User: The target is a PemK-like protein from Eubacteriales.

Target sequence: MITEGEIWLVNFPFEENPNQFLPRPVIVLNVDLPQILSTKVTKHDPRATDRYDTPIQYWKEANLKYPSTARVSKTVPLKLSNFIHFIGRANFNDLLKIQEMYTEFFFKHM

Starting nanobody, numbered sequentially along the chain: DVQLVESGGGLVQPGGSLRLSCAASESISPGSIMAWYRQGPGEQRELVAVILALDVTLYADSVKGRFTISRDNAKNMVYLLMSNLRPEDTAVYYCNRFEFEPWGQGTQVTVSS

Here is the predicted structure of the unmutated complex.
């Protein structure tokens, strides 16, 4: 069962070409089946051009190999069929920060 | 699929209090985002309160300081405690997960002098 705070490798469908996929790590923000709201995770530092990029403070605990960033502006609904394999579980303080940032992002871009 | 049923609404005088309840048909993850929305007469549905991981809460400015969202995961319940109610709080109140999903019937709150 996929739950909030889990980090997974997923097949990410392109909006322009939905039959094309790019494997990406994500953090699960909210589960409302059949949709699983998920945020892209990257090993790159937060970008100066996107204030919603959120560092993952407890990345080792989450089984990530490098300091990582949640790219909140890259949050999409996924289906269970997109999920490839489990990576780890984020510390709840990191999950909270990402959810707070996503709530702000969602409200401003509605 | 988790079903959510709202209750606890009613008629109340300005300055009064009500506690709304939201019963979930199955366990709610402690990391889940849960929310209360409301829709007044002739208005669009608006977000009122959100509860996040670690029970951190966020509120619309119009209710900040007067409303409190909370949850009891052991009972599969989410609550909205409303204090110092005003006529403009009159609305149908809906409990929902943060994402758009089918809305329940809601619970009517009427604040009338």
């Amino acid at each position: 069962m996929i739950t909030e705070g889990e980090i997974w490798l997923v097949n990410f469908p392109f909006e322009e070409n939905p039959n094309q996929f790019l494997p990406r790590p994500v953090i699960v923000l909210n589960v409302d089946l059949p949709q699983i709201l998920s945020t892209k995770v990257t090993k790159h530092d937060p970008r100066a051009t996107d204030r919603y990029d959120t560092p993952i403070q407890y990345w080792k605990e989450a089984n990530l190999k490098y300091p990582s960033t949640a790219r909140v502006s890259k949050t999409v609904p996924l289906k269970l069929s997109n999920f490839i394999h489990f990576i780890g579980r984020a510390n709840f303080n990191d999950l909270l920060k990402i959810q707070e940032m996503y709530t702000e992002f969602f409200f401003k871009h509605m | 699929d988790v079903q959510l049923v709202e209750s606890g609404g009613g008629l109340v005088q300005p300055g009064g209090s009500l506690r709304l309840s939201c019963a979930a048909s199955e366990s709610i993850s402690p990391g889940s985002i849960m929310a209360w929305y409301r829709q007044g007469p002739g208005e669009q549905r608006e977000l009122v309160a959100v509860i996040l991981a670690l029970d951190v809460t966020l509120y619309a400015d119009s209710v900040k300081g007067r409303f409190t969202i909370s949850r009891d995961n052991a009972k599969n319940m989410v609550y909205l405690l409303m204090s110092n109610l005003r006529p403009e709080d009159t609305a149908v109140y809906y409990c929902n997960r943060f994402e758009f999903e089918p809305w329940g019937q809601g619970t009517q709150v009427t604040v009338s002098s």

All structures and effects on binding here are computed by prediction rather than measured.

Predict the outcome of P30N with A53D on complex formation.

Advisor: Complex formation is predicted to be strongly disfavoured, with no reliable binding arrangement. In the starting binder, P30 in CDR1 grazes the target's F92, while A53 in CDR2 rests against L95 and L96 and hydrogen-bonds through its backbone to Q99. A charge beside those leucines is plausibly costly, though either change could be responsible. Both are dropped.

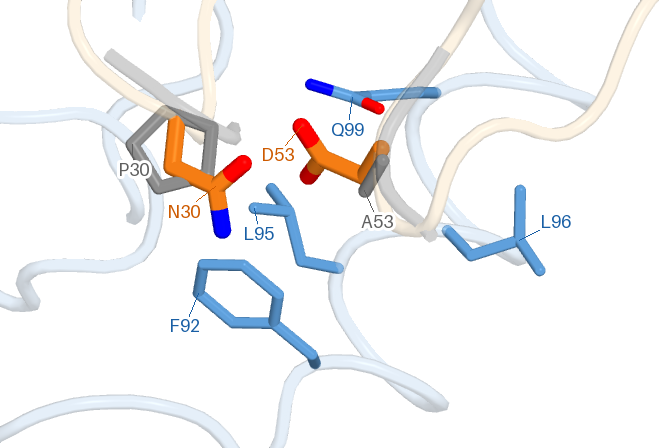
A53D and P30N laid onto the earlier pose near F92, L95, L96 and Q99, with old side chains gray, new ones orange and target residues blue. The close-ups each come from a single predicted structure, whose polar contacts are dashed; the text goes by what most predictions agree on, which may be fewer bonds.

User: Would you expect R97Q to destabilise the complex?

Advisor: Yes, it is likely destabilised severely, and the binder cannot be placed with confidence. R97 in CDR3 hydrogen-bonds to the backbone of the target's V31 and lies against D32. Glutamine is shorter and neutral, so it probably lacks the reach and charge that suit this acidic spot. R97 stays.

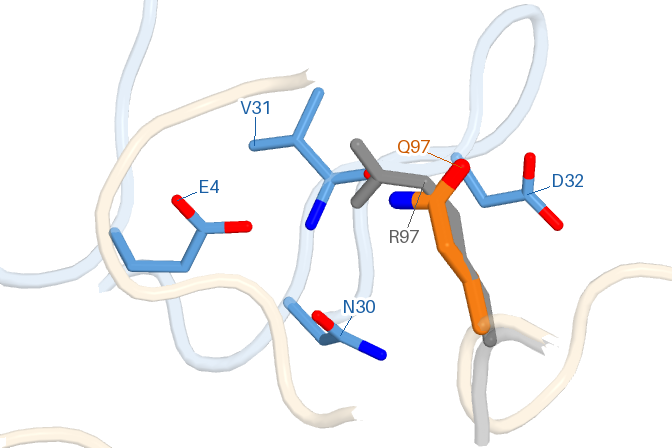
R97Q laid onto the earlier pose near target E4, N30, V31 and D32.

User: Suppose F98D and E101H were present. Would this become a poorer binder?

Advisor: Yes, a far poorer one is predicted, with no dependable pose. In CDR3, F98 sits against the target's helix at Y102, T103 and F106, and E101 is near the like-charged D32. Trading a hydrophobic ring for aspartate probably outweighs any relief of that repulsion, but the changes are not separated. Neither is kept.

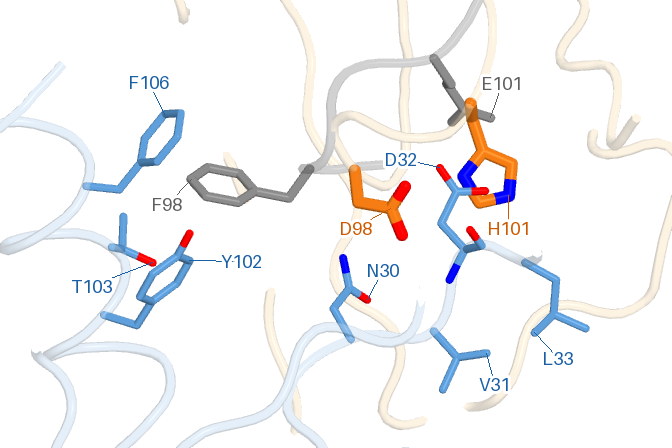
F98D and E101H laid onto the earlier pose near target D32, Y102, T103 and F106.

User: Following L54G, how does the binder compare with the best design so far?

Advisor: It is predicted to bind better. L54 in CDR2 contacts the target's F92 and N93, whereas glycine only brushes F92. The gains appear in CDR3: E99 meets Y102 and hydrogen-bonds to it, F100 reaches Q35, and E101 no longer sits close to D32. Removing the side chain may let the binder settle differently. L54G is carried forward.

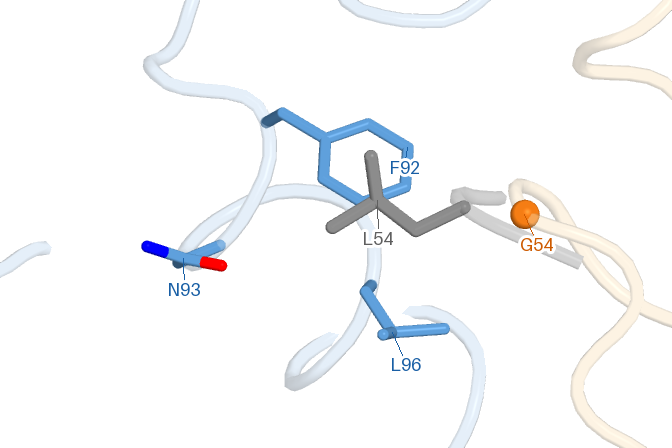
L54G near target F92, N93 and L96.

User: Evaluate how A53V affects the binder.

Advisor: It probably outperforms the best design so far by a wide margin. A53 now rests against the target's F92. Valine extends that to L95, L96 and Q99, keeping the backbone hydrogen bond to Q99, and so appears to fill a hydrophobic patch more fully. Elsewhere, the binder's S32 gains a hydrogen bond to E4, I33 reaches T103 as L58 leaves it, and L47 shifts from F106 to M110. A53V is kept.

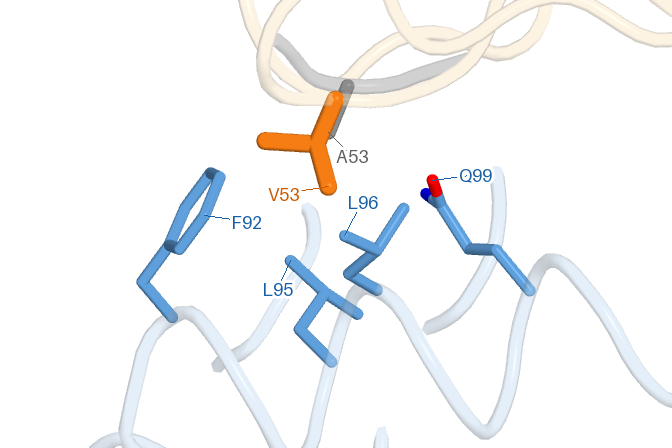
A53V near target F92, L95, L96 and Q99.

User: Does G31A leave binding intact?

Advisor: Yes, predicted binding is essentially untouched. This CDR1 position keeps its backbone hydrogen bond to the target's Q99, and the added methyl meets E4 without evident benefit. The best design so far stands.

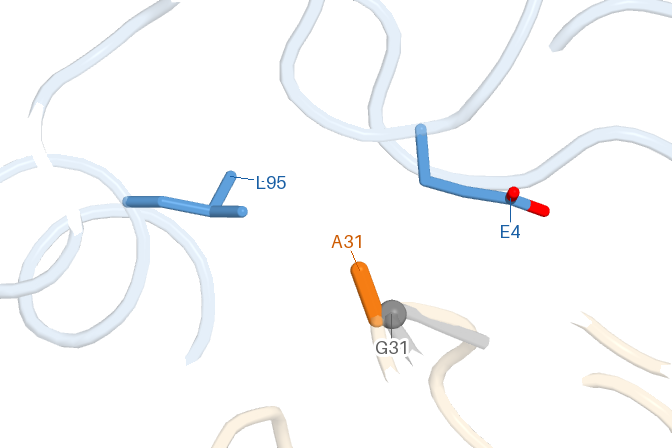
G31A near target E4 and L95.

User: Predict the outcome of L58F on complex formation.

Advisor: Complex formation is predicted to be disfavoured. L58 in CDR2 contacts the target's F107, while phenylalanine lies against E100 and T103 instead. The binder's I33 also loses T103, and L47 loses M110. The ring may unsettle neighbouring contacts in this design, and it is not adopted.

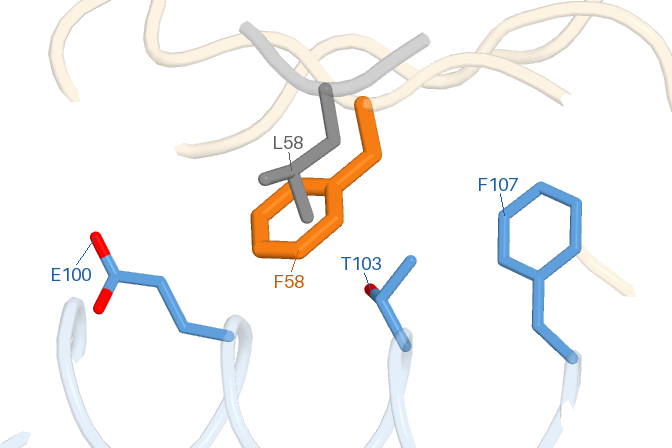
L58F near target E100, T103 and F107.

User: Would you expect G31A, L58M and F98L together to destabilise the complex?

Advisor: No, the complex is likely stabilised. A31 again meets the target's E4, and M58 moves from F107 to E100 and T103. L98 retains phenylalanine's contacts with Y102, T103 and F106, but not its backbone hydrogen bond to N30. The binder's framework residues Y37 and L47 gain F106 and R97 gains N30, while S29 loses its hydrogen bond to E4 and I33 loses side-chain contact with N30 and T103.

G31A alone is neutral, which points towards the other changes or the combination without singling one out. All three are carried forward.

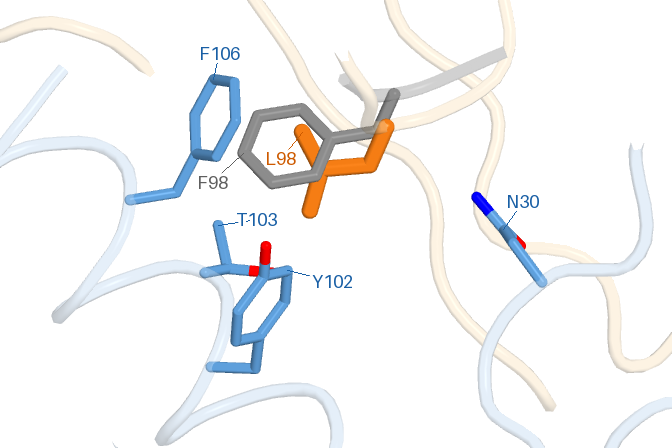
F98L near target N30, Y102, T103 and F106.

User: Suppose S32D were present. Would this become a poorer binder?

Advisor: Yes, it is expected to be much poorer, with no trustworthy pose. S32 in CDR1 hydrogen-bonds to the target's E4. Aspartate would put one negative charge beside another, and the two probably repel. The change is discarded.

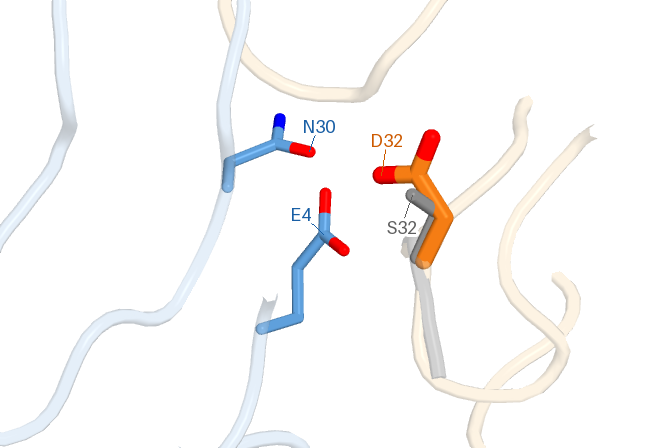
S32D near target E4 and N30.

User: Following M58Y, how does the binder compare with the best design so far?

Advisor: It is predicted to bind comparably. Tyrosine keeps methionine's contacts with the target's E100 and T103 and adds a hydrogen bond to E100. That bond might offset a cost of the ring, although the phenylalanine result comes from a different background. M58 stays.

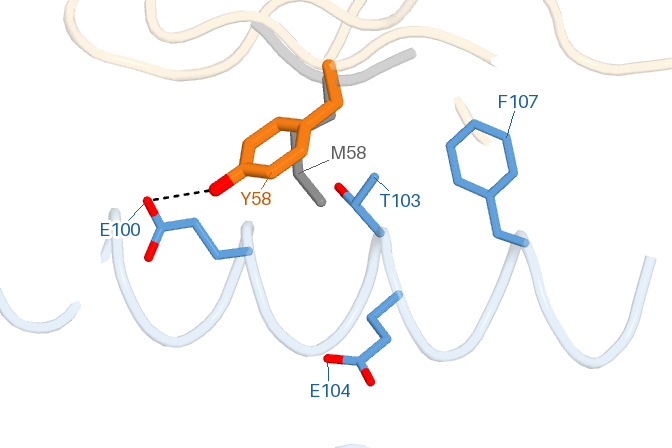
M58Y near target E100, T103, E104 and F107.

User: Evaluate the combination of S29K, I33N and L52N.

Advisor: It probably underperforms the best design so far by a long way, and its placement is unreliable. In CDR1, S29 only skims the target's E4, while I33 touches Q99 and makes a backbone hydrogen bond to N30. L52 in CDR2 lies along L96, Q99 and E100. Making two hydrophobic interface residues polar is a plausible cause, but no change is isolated. None is kept.

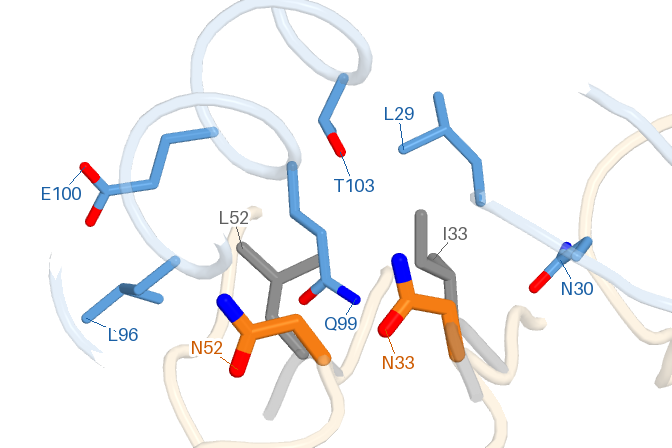
L52N and I33N laid onto the earlier pose near target N30, L96, Q99 and E100.

User: Does S32G leave binding intact?

Advisor: Yes, the prediction is about the same. Glycine gives up serine's hydrogen bond to the target's E4 and has only glancing contact with E4, L29 and N30. The bond therefore seems dispensable, suggesting that aspartate's problem is its charge or size. S32G is not adopted.

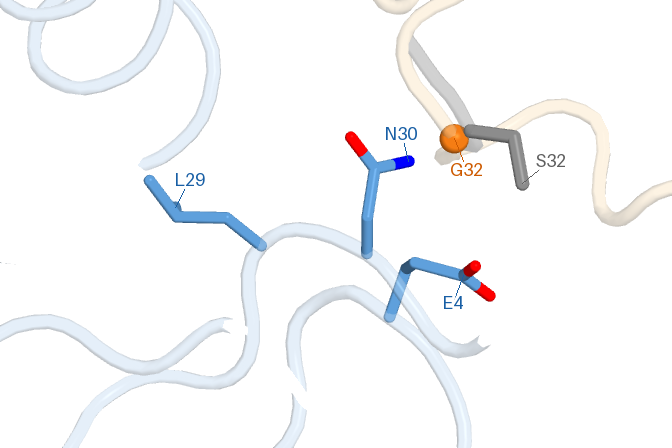
S32G near target E4, L29 and N30.

User: Predict the outcome of S32A with E99D on complex formation.

Advisor: Complex formation is predicted to be favoured. A32 rests against the target's E4 instead of hydrogen-bonding to it. In CDR3, E99 sits near the like-charged D32, whereas the shorter D99 hydrogen-bonds to Y102 and contacts both Y102 and F106. The binder also regains the S29 hydrogen bond to E4, the I33 contact with N30 and the L98 backbone bond to N30.

Easing the repulsion may help, though the credit cannot be divided between the changes. Both are carried forward.

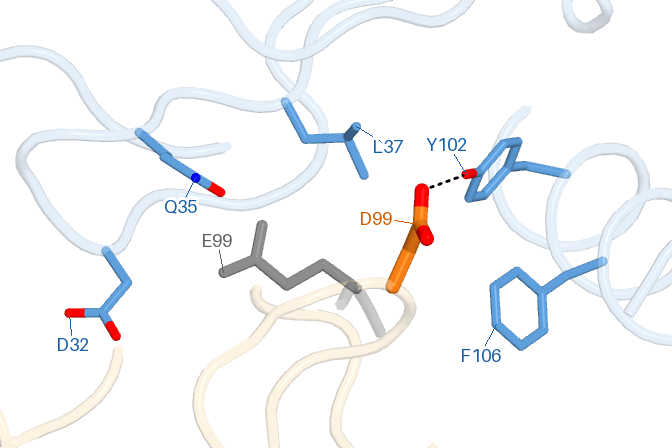
E99D near target D32, Y102 and F106.

User: Would you expect I33L to destabilise the complex?

Advisor: No, stability likely stays the same. Leucine keeps the backbone hydrogen bond to the target's N30 and the contact with Q99. It loses side-chain contact with N30, while the binder's M58 gains E104. Either hydrophobic shape seems acceptable, and I33 remains.

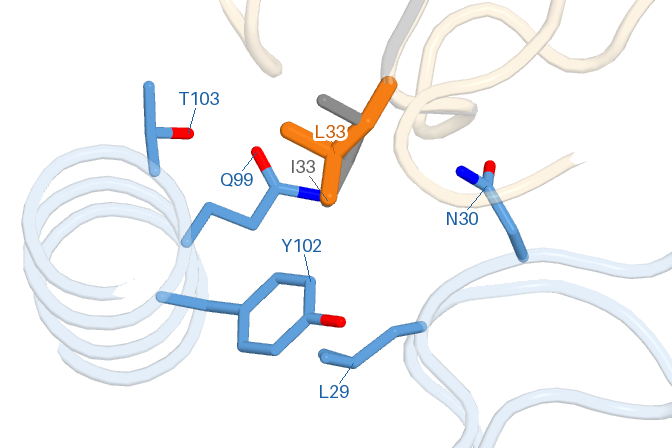
I33L near target N30, Q99, Y102 and T103.

User: Suppose Y59K were present. Would this become a poorer binder?

Advisor: No, it is expected to be about as good as before. At this CDR2 position, both tyrosine and lysine only graze the target's F107, so their chemistry probably matters little to the interface. Y59 stays.

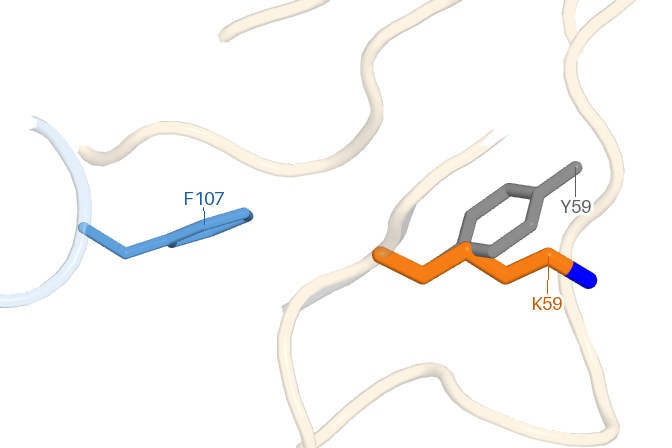
Y59K near target F107.

User: Following L52F and R97L, how does the binder compare with the best design so far?

Advisor: It is predicted to bind far worse. F52 retains the target's Q99 but loses leucine's contacts with L96 and E100. L97 only brushes D32, giving up arginine's contacts with N30 and V31, including the hydrogen bond. The binder's A31 and A32 also leave E4, and M58 leaves E100. Losing arginine is a likely contributor given R97Q, but L52F may share the blame. Both are dropped.

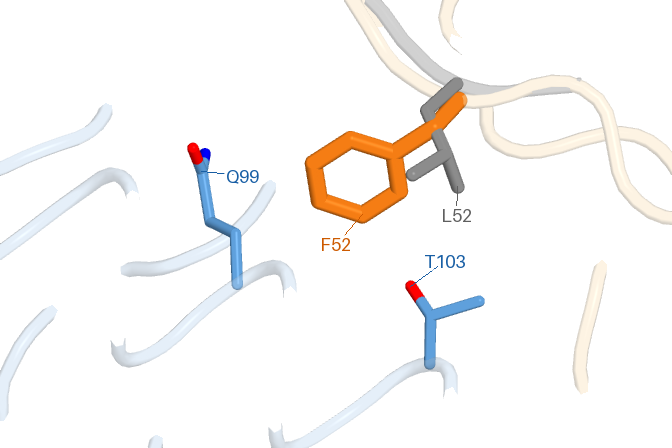
L52F near target Q99 and T103, with the old binder laid onto the new pose.

User: Evaluate how F100Y affects the binder.

Advisor: It probably underperforms the best design so far. F100 in CDR3 nestles among the target's N30, V31, D32, Q35 and L37, while tyrosine keeps only D32 and Q35. The extra hydroxyl seems to fit poorly in this partly hydrophobic site, so F100 stays.

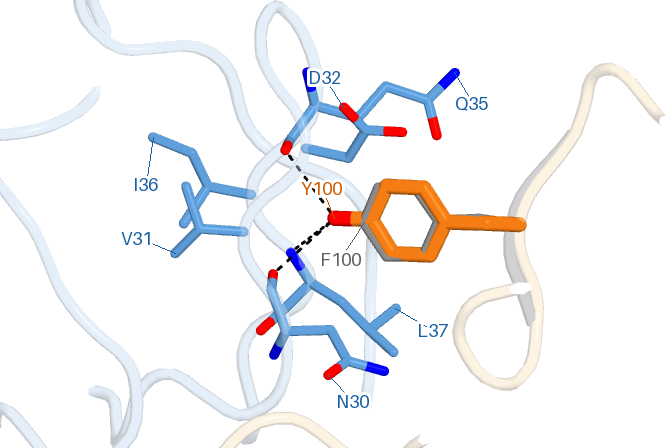
F100Y near target N30, V31, D32, Q35 and L37.

User: Do A31E and F100D leave binding intact?

Advisor: No, they are predicted to impair it severely, leaving no convincing pose. The binder's A31 lies against the target's E4, and F100 against D32 and its neighbours. Each change would bring an acid up to another acid, and F100D also removes a well-seated ring. Either could account for the result, and neither is kept.

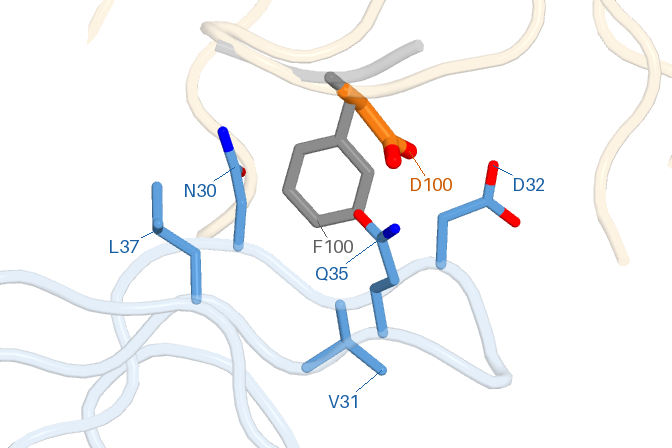
F100D laid onto the earlier pose near target N30, V31, D32, Q35 and L37.

User: Predict the outcome of V56I on complex formation.

Advisor: It is predicted to leave complex formation unaffected. Valine and isoleucine at this CDR2 position both touch the target's L96, and the extra carbon finds no new partner. V56 stays.

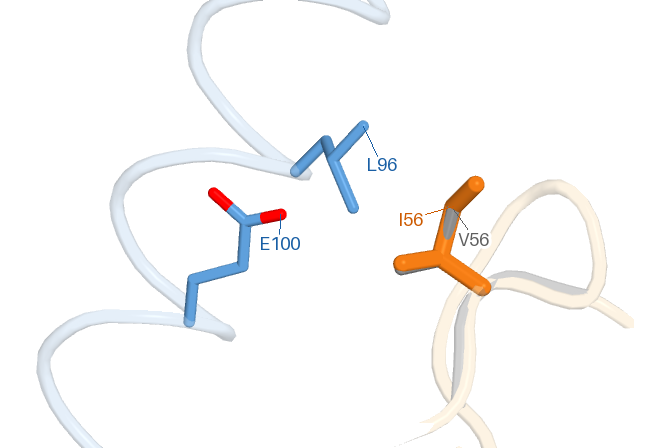
V56I near target L96 and E100.

User: Which design is best overall, and what does this target want from a binder?

Advisor: The best carries G31A, S32A, A53V, L54G, L58M, F98L and E99D. It is predicted to bind far better than the start, with a confidently modelled interface.

Final sequence: DVQLVESGGGLVQPGGSLRLSCAASESISPAAIMAWYRQGPGEQRELVAVILVGDVTMYADSVKGRFTISRDNAKNMVYLLMSNLRPEDTAVYYCNRLDFEPWGQGTQVTVSS

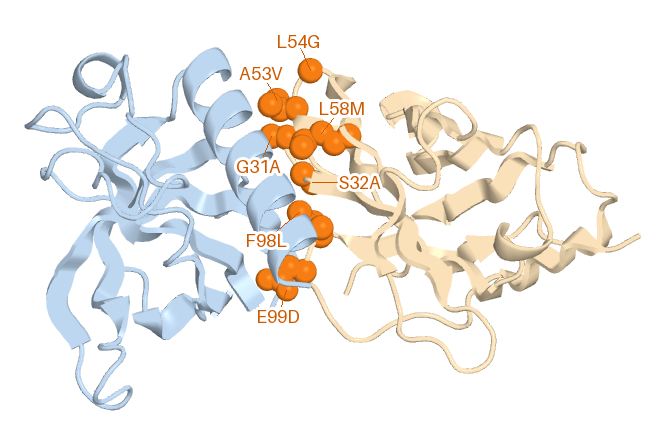
The whole final complex, with the target pale blue, the binder pale orange and side chains that differ from the start as orange spheres.

The predictions favour hydrophobic cover along the target's helical surface from F92 to F107. Valine at binder position 53, against F92, L95, L96 and Q99, gives the largest gain, and glycine is preferred to leucine at 54. L52, V56, M58 and L98 continue the cover, supported by framework residues Y37 and L47 around F106.

Around the target's N30 to L37, they favour arginine at binder position 97, bonded to the V31 backbone, and phenylalanine at 100. The short acid D99 is accommodated, bonded to Y102. Near the target's E4, small uncharged residues suit positions 31 and 32, and the CDR1 backbone bonds to Q99 and N30. Positions 33 and 56 tolerate similar hydrophobic residues, 58 accepts tyrosine, and 59 accepts lysine.

The predictions argue against an acid at 32, replacing R97, tyrosine at 100 and, in the background tried, phenylalanine at 58. Acids at 31, 53, 98 or 100, asparagine at 33 or 52 and phenylalanine at 52 also look risky, though that evidence comes only from combined changes.